User: The target is a DUF4351 domain-containing protein from Neisseriaceae.

Target sequence: MNSAEGQEALESMVGQMLAAKLKQLGAPEEVVNRTVSSLSFDDIRKCLSLTEADLKKAFAKILLA

Starting antibody Fv, numbered sequentially along each chain: VH: EVQLQESGPGLVQPSQSLSITCTVSGFSDDYYSEHWVRQSPGKGLEWLGVIKVLDILYYNAAFISRLSISKDNSKSQVFFKMNSLQTNDTAIYFCVRKIIRRDYHPYWGQGTLVTVSA VL: DVLMTQTPLSLPVSLGDQASISCRSSQTLVSSKGEILLEWYLQKPGQSPKLLIYKVSNRFSGVPDRFSGSGSGTDFTLKISRVEAADLGVYYCFQDNSSSSTFGGGTKLEIK

The predicted pose of the binder on its target:
């Protein structure tokens, strides 16, 4: 696997990980997909480094808006 | 039409903090990035930082120790705070919104002049 | 951090001249999605910057076709085929990395 293929696979994997966490927090699939598709790789990694409580708090602002 | 307006103090004394509010109308989606940019006579445009969806934050490394950005979407406001101002922080400060879509229309405020003078 | 170096700093022209402005990045700007988020802005006195070119070579709505952008890797160029009075001002390149963004130092396009 060359470096470009490895990077693309990693980006897809971390995106799926964040999507799963947001679904576990109770978000509709449409909102989860829109939110994750709006994020860069660095954004997703930053979100995954948050505690579940902090992620829930940040995501709740989107649902209330 | 999306419109941005900065509201700041005008004059600040050295070592004090700067607070600027960016108020946004014509847009009510959470899917945006809000950038802060300043412009000084000798240095042109400088990017300071960005707040994104999920309160994701990035700061220019030169400012990270004294800069904070936050937002309140229920009021359509984004807040900029910078500590420990010095005279070389005198500049026009802008908020700039990019909407997370295929639309490549950055929306700029008119800017607010902040003068740091003893 | 990506440094954007813009040349020249001042570009005196006569109306009708062709103008060329260079922007060089300290790192390759290729995104993982194959797009380069490199923009060009024009700022006229007393105004906020206005977008001219996005993604290296795409003219923003309403921008005349005498403006063109090109480049790849680390080297980017804005060309104006026939300078008009409305084109005078300061031009900035801008790289929009979603986690860190940088302006060039600016190029003042002015009458000779």
């Amino acid at each position: 696997m060359n470096s470009a293929e490895g990077q693309e696979a990693l980006e897809s994997m971390v995106g799926q990980m964040l999507a799963a966490k947001l679904k576990q927090l109770g978000a509709p699939e449409e909102v989860v997909n829109r939110t994750v598709s709006s994020l860069s790789f660095d954004d997703i990694r930053k979100c995954l480094s948050l505690t579940e409580a902090d992620l829930k708090k940040a995501f709740a602002k989107i649902l209330l808006a | 039409e999306v419109q941005l307006q900065e509201s700041g103090p005008g004059l600040v004394q050295p070592s004090q903090s700067l607070s600027i509010t960016c108020t946004v109308s014509g847009f009510s989606d959470d899917y945006y990035s809000e950038h802060w940019v300043r412009q000084s006579p000798g240095k042109g445009l400088e990017w300071l930082g960005v707040i994104k969806v999920l309160d994701i934050l990035y700061y220019n490394a030169a400012f990270i120790s004294r800069l904070s950005i936050s937002k309140d979407n229920s009021k359509s406001q984004v807040f900029f705070k910078m500590n420990s101002l010095q005279t070389n922080d005198t500049a026009i400060y802008f908020c700039v919104r990019k909407i997370i879509r295929r639309d490549y229309h950055p929306y700029w405020g008119q800017g607010t002049l902040v003068t740091v003078s003893a | 951090d990506v440094l954007m170096t813009q040349t020249p700093l001042s570009l005196p022209v006569s109306l009708g001249d062709q103008a060329s402005i260079s922007c060089r990045s300290s790192q390759t700007l290729v995104s993982s999605k194959g797009e380069i988020l490199l923009e060009w802005y024009l700022q006229k006195p007393g105004q906020s910057p206005k977008l001219l070119i996005y993604k290296v070579s795409n003219r923003f709505s309403g921008v005349p076709d005498r403006f063109s952008g090109s480049g790849s890797g680390t080297d980017f160029t804005l060309k104006i085929s026939r300078v008009e009075a409305a084109d005078l001002g300061v031009y900035y390149c801008f790289q929009d990395n979603s986690s860190s963004s940088t302006f060039g130092g600016g190029t003042k396009l002015e009458i000779k």

Nothing here has been made or measured; all structures and binding effects are predictions.

What do heavy-chain p.Asp30Pro in CDR-H1 and p.Val53Ile in CDR-H2 do?

Expert: Predicted binding is stronger, and this variant becomes the reference. Pro30 keeps the aspartate's contact with target Ile62 and adds Ala65. The longer Ile53 stays against target Leu39 but trades Ile62 for Thr35. Extra nonpolar surface plausibly suits this largely hydrophobic patch, though neither change is isolated.

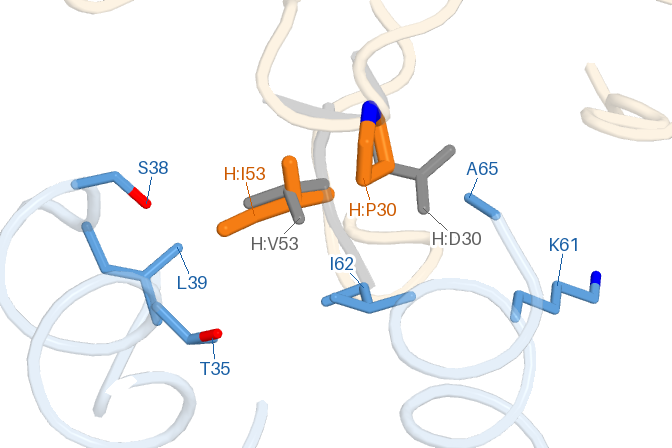
Heavy-chain p.Asp30Pro and p.Val53Ile near target Thr35, Leu39, Ile62 and Ala65, with old side chains gray, new ones orange and target residues blue. In every panel, a dashed line is a polar contact in that particular model; the text goes by what most predictions agree on, which may be fewer bonds.

User: What about heavy-chain p.Ile53Pro, p.Leu54Asn, p.Asp55Gln and p.Ile100Leu?

Expert: The calculation strongly disfavors them, finding no reliable binding pose. In the reference, heavy-chain Leu54 nestles among target Thr35, Cys47, Ala58, Phe59 and Ile62, Asp55 forms a salt bridge with target Lys61, and Ile100 in CDR-H3 rests on target Ser38. Asparagine is polar for that pocket, glutamine lacks the charge, and proline may distort the loop.

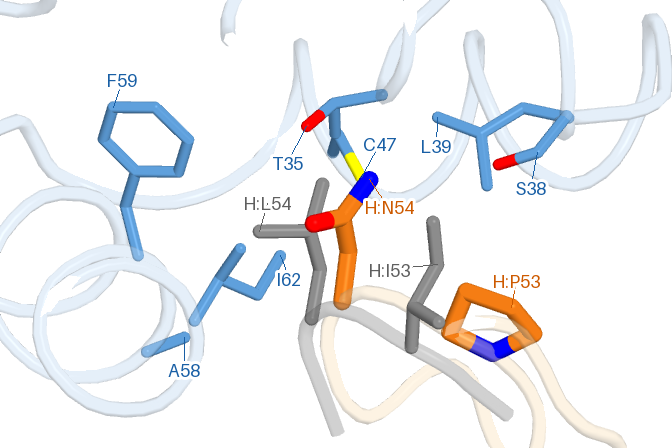
Heavy-chain p.Leu54Asn and p.Ile53Pro, overlaid on the reference pose near target Thr35, Leu39, Phe59 and Ile62.

User: And heavy-chain p.Ile100Val with p.Arg101Leu?

Expert: Predicted binding is essentially unchanged, so the reference stays. Val100 still rests on target Ser38. Leu101 joins it, replacing an arginine that lies near the like charge of target Arg34, yet the pair brings no clear gain.

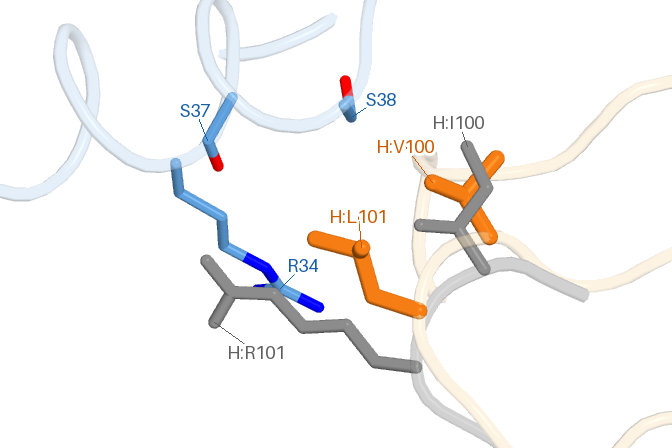
Heavy-chain p.Arg101Leu and p.Ile100Val beside target Arg34, Ser37 and Ser38.

User: How do heavy-chain p.Asp55Thr and p.Tyr58Leu fare?

Expert: They are expected to hurt badly, and the model cannot place the antibody with confidence. Heavy-chain Tyr58 in CDR-H2 normally hydrogen-bonds to the side chain and backbone of target Asp43 and leans on Lys46. Leucine has no hydroxyl for those bonds, and threonine cannot form the salt bridge to target Lys61.

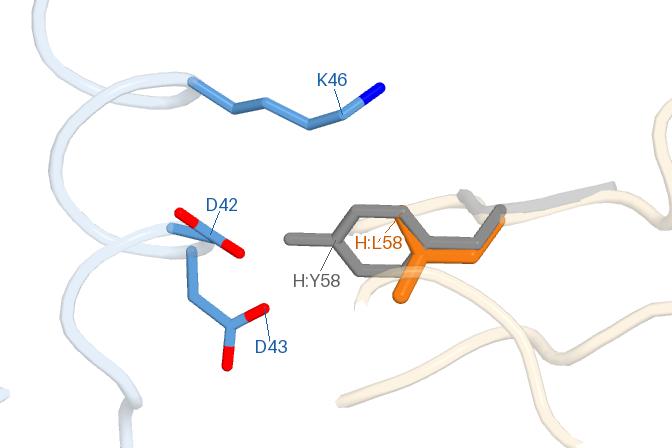
Heavy-chain p.Tyr58Leu, overlaid on the reference pose near target Asp42, Asp43 and Lys46.

User: What happens with heavy-chain p.Leu54Arg and p.Arg101Glu?

Expert: Predicted binding is far weaker, with no dependable pose. Glu101 could in principle attract target Arg34, but heavy-chain Arg54 would put a long, charged side chain in the hydrophobic pocket that leucine fills, the likelier problem.

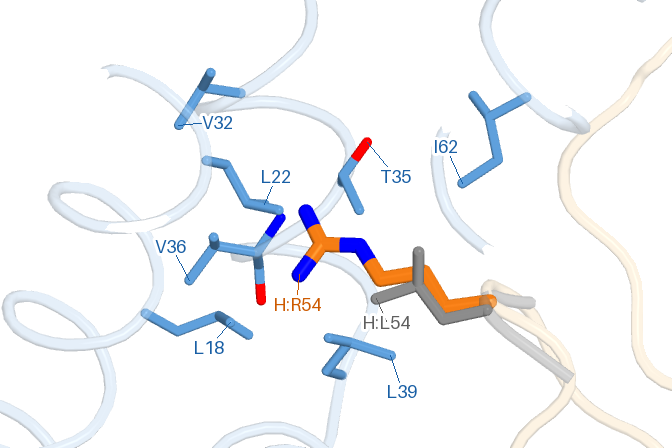
Heavy-chain p.Leu54Arg, overlaid on the reference pose near target Leu18, Leu22, Thr35, Leu39 and Ile62.

User: How about heavy-chain p.Tyr31Leu and p.Arg101Asn?

Expert: The modelled interface deteriorates sharply. Tyr31 in CDR-H1 lies against target Arg34, Thr35 and Ile62 and hydrogen-bonds to Thr35. Leucine keeps Arg34 and Ile62 but loses Thr35 entirely, while heavy-chain Asn101 only grazes target Arg34 and Ser38. The missing ring and hydroxyl probably contribute.

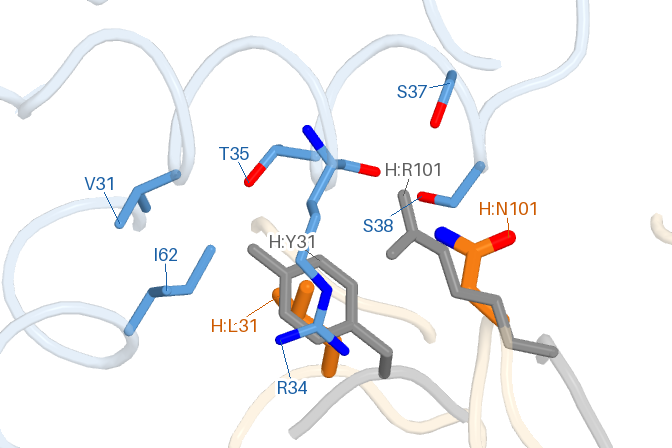
Heavy-chain p.Tyr31Leu and p.Arg101Asn near target Arg34, Thr35, Ser38 and Ile62.

User: And heavy-chain p.Tyr31Ser with p.Ile56Lys?

Expert: This variant is heavily disfavored by the calculation, and its placement is uncertain. Serine retains a hydroxyl but lacks tyrosine's reach. Heavy-chain Ile56 in CDR-H2 normally sits against target Asp43 and Cys47, and lysine would bring a positive charge near target Lys46.

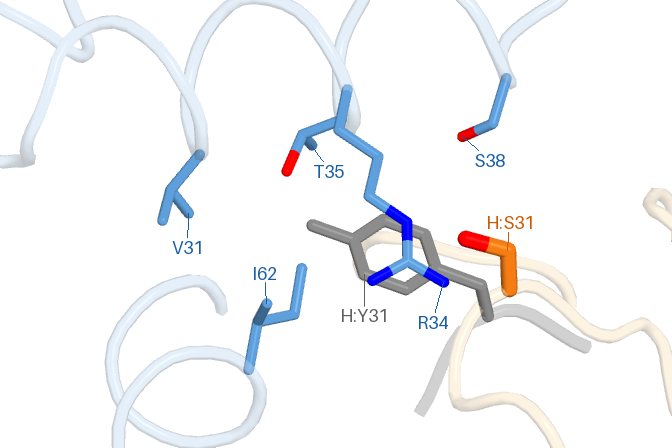
Heavy-chain p.Tyr31Ser, overlaid on the reference pose near target Arg34, Thr35 and Ile62.

User: What do heavy-chain p.Leu54Val and p.Leu57Tyr do?

Expert: Predicted binding is reduced. The shorter Val54 reaches target Ala58 and Phe59 but loses Thr35, Cys47 and Ile62. Heavy-chain Pro30 also slips off target Ile62 and Ala65, and Ile53 off Thr35, while heavy-chain Arg102 approaches the like charge of target Arg34. Tyr57 preserves its backbone hydrogen bond to target Lys46, so an underfilled pocket seems the likelier cause.

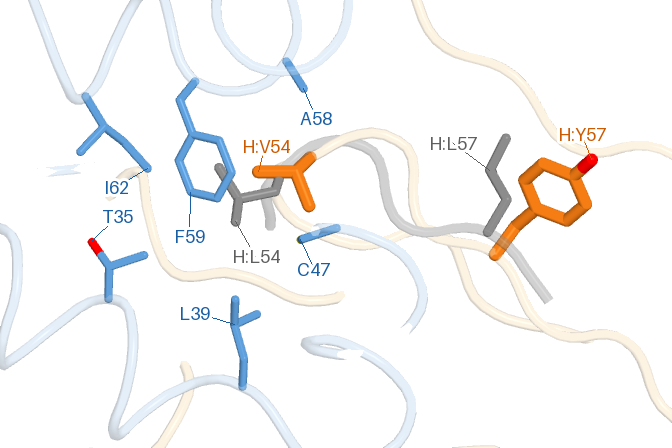
Heavy-chain p.Leu54Val and p.Leu57Tyr near target Thr35, Cys47, Ala58, Phe59 and Ile62.

User: What about heavy-chain p.Leu54Phe, p.Asp55Val, p.Ile56Tyr and p.Tyr58Arg?

Expert: Much weaker binding is predicted, and no convincing pose emerges. The new rings may crowd spaces that suit leucine and isoleucine, valine gives up the salt bridge to target Lys61, and arginine replaces the tyrosine bonded to target Asp43. Their separate effects are unknown.

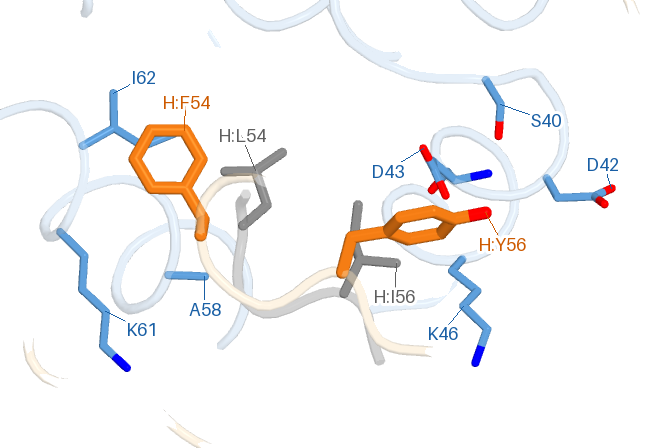
Heavy-chain p.Leu54Phe and p.Ile56Tyr, overlaid on the reference pose near target Asp43, Lys46, Ala58 and Ile62.

User: And heavy-chain p.Ile56Arg with p.Arg101Gln?

Expert: The pair is expected to hurt greatly, leaving no trustworthy pose. Gln101 removes a positive charge near target Arg34, but Arg56 adds one near target Lys46 and may fit poorly where isoleucine meets target Cys47.

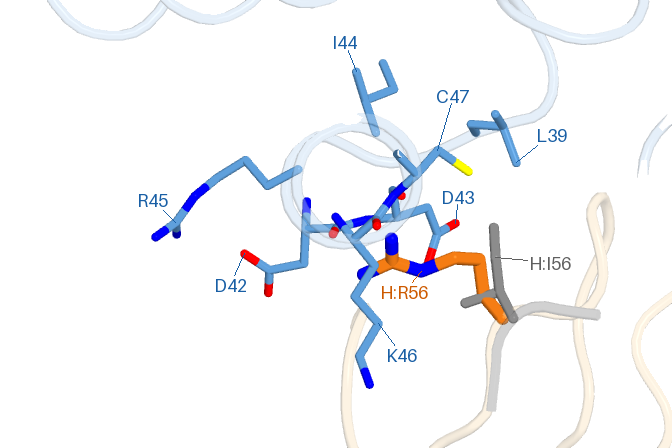
Heavy-chain p.Ile56Arg, overlaid on the reference pose near target Asp43, Arg45, Lys46 and Cys47.

User: How do heavy-chain p.Ile56Tyr and p.Tyr58Glu fare?

Expert: Predicted binding drops steeply, and the antibody's position is unresolved. Glutamate would put a negative charge where tyrosine bonds to the acidic target Asp43, and heavy-chain Tyr56 may be too bulky for isoleucine's place.

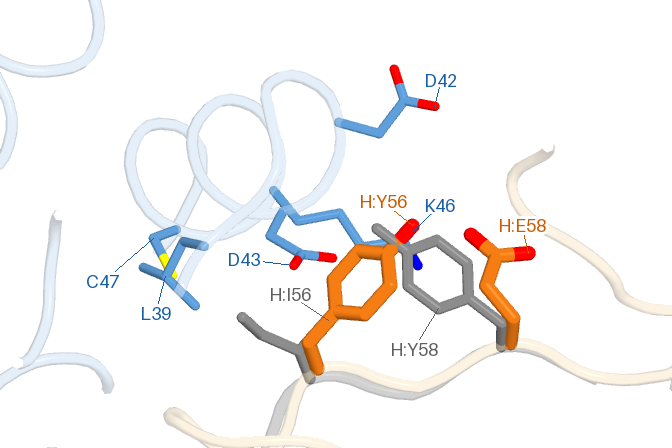
Heavy-chain p.Ile56Tyr and p.Tyr58Glu, overlaid on the reference pose near target Asp43, Lys46 and Cys47.

User: What about heavy-chain p.Ile99Glu and p.Arg101Gly, with light-chain p.Ser32Thr and p.Ser99Thr?

Expert: The modelled interface improves, making this the new reference. Light-chain Thr99 in CDR-L3 settles against target Asp42, which serine only brushes, and heavy-chain Gly101 removes the like charge near target Arg34. Heavy-chain position 99 and light-chain position 32 make no lasting target contact before or after. Elsewhere, heavy-chain Ile53 gains target Ile62, and light-chain Lys33 hydrogen-bonds to the backbone of target Leu39. No single change can take the credit.

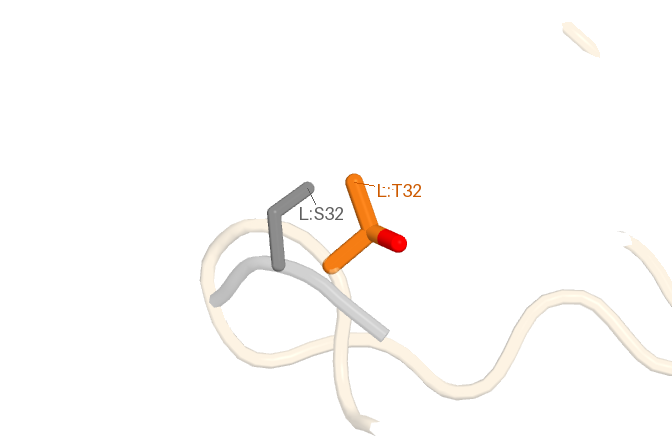
Light-chain p.Ser32Thr, with no target residue close enough to be drawn.

User: And heavy-chain p.Tyr31Leu with p.Ser33Asn?

Expert: Predicted binding is weaker. Leu31 holds only target Arg34, losing Ile62 and Thr35, hydrogen bond included. Heavy-chain Pro30 also loses target Ala65, and Ile53 loses Ile62. Neither serine nor asparagine at heavy-chain position 33 steadily touches the target, which points toward the missing tyrosine.

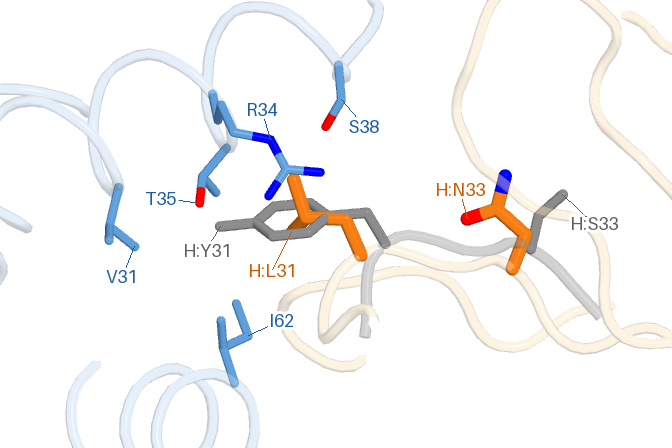
Heavy-chain p.Tyr31Leu and p.Ser33Asn near target Val31, Arg34, Thr35 and Ile62.

User: What does heavy-chain p.Ser33Asn do with light-chain p.Val56Ala?

Expert: The calculation favors this variant, which becomes the reference. Neither position, in CDR-H1 and CDR-L2 respectively, has a lasting target contact before or after. Heavy-chain Tyr31 gains a hydrogen bond to the backbone of target Val31, while light-chain Lys33 loses its bond to target Leu39. These contacts do not clearly explain the gain, which may be indirect.

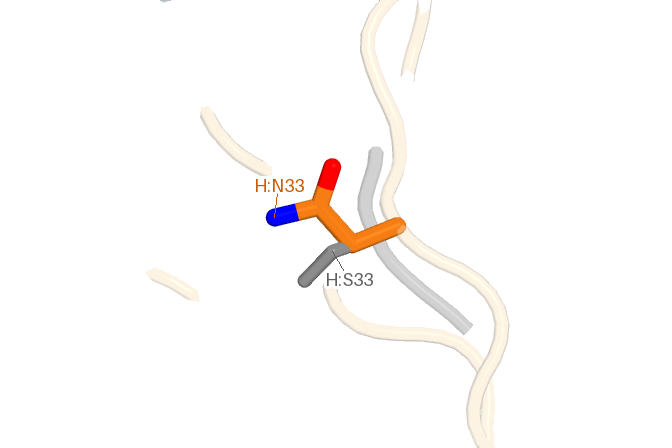
Heavy-chain p.Ser33Asn, with no target residue close enough to be drawn.

User: How about heavy-chain p.Tyr31Asn and p.Tyr58Thr?

Expert: Predicted binding is greatly reduced, with no reliable pose. Both replacements can hydrogen-bond, but they are probably too short to reach target Val31, Thr35 and Asp43 as the tyrosines do, and both lack a ring for packing.

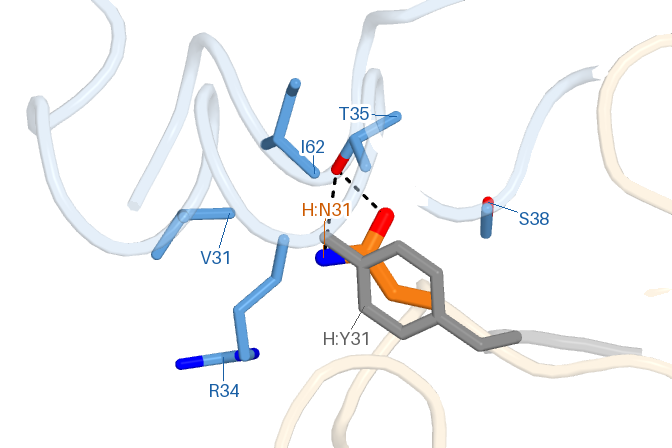
Heavy-chain p.Tyr31Asn near target Val31, Arg34, Thr35 and Ile62.

User: Which design is best overall, and what does this target want?

Expert: The best carries heavy-chain p.Asp30Pro, p.Ser33Asn, p.Val53Ile, p.Ile99Glu and p.Arg101Gly, plus light-chain p.Ser32Thr, p.Val56Ala and p.Ser99Thr. Its interface is confidently modelled, and its predicted binding is far stronger than the starting antibody's.

Final sequence: VH: EVQLQESGPGLVQPSQSLSITCTVSGFSDPYYNEHWVRQSPGKGLEWLGVIKILDILYYNAAFISRLSISKDNSKSQVFFKMNSLQTNDTAIYFCVRKEIGRDYHPYWGQGTLVTVSA VL: DVLMTQTPLSLPVSLGDQASISCRSSQTLVSTKGEILLEWYLQKPGQSPKLLIYKASNRFSGVPDRFSGSGSGTDFTLKISRVEAADLGVYYCFQDNSTSSTFGGGTKLEIK

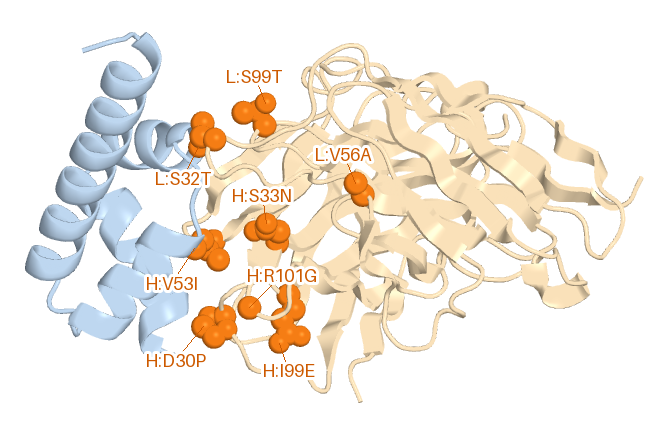
The whole final complex, with the target pale blue, the antibody pale orange and side chains that differ from the start as orange spheres.

The predictions favor an interface carried by CDR-H1 and CDR-H2. Heavy-chain Leu54 fills the pocket around target Cys47, Ala58, Phe59 and Ile62, flanked by nonpolar Pro30, Ile53 and Ile56. Heavy-chain Tyr31 and Tyr58 supply rings and far-reaching hydroxyls to target Thr35 and Asp43. Heavy-chain Asp29, Lys52 and Asp55 pair with the opposite charges of target Arg34, Asp43 and Lys61. At the edge, small polar light-chain Ser98 and Thr99 meet target Asp42.

Although changes always come in groups, the calculations argue against replacing either tyrosine, dropping the charge of heavy-chain Asp55, making heavy-chain Leu54 smaller, bulkier or polar, or putting a basic or aromatic residue at heavy-chain position 56.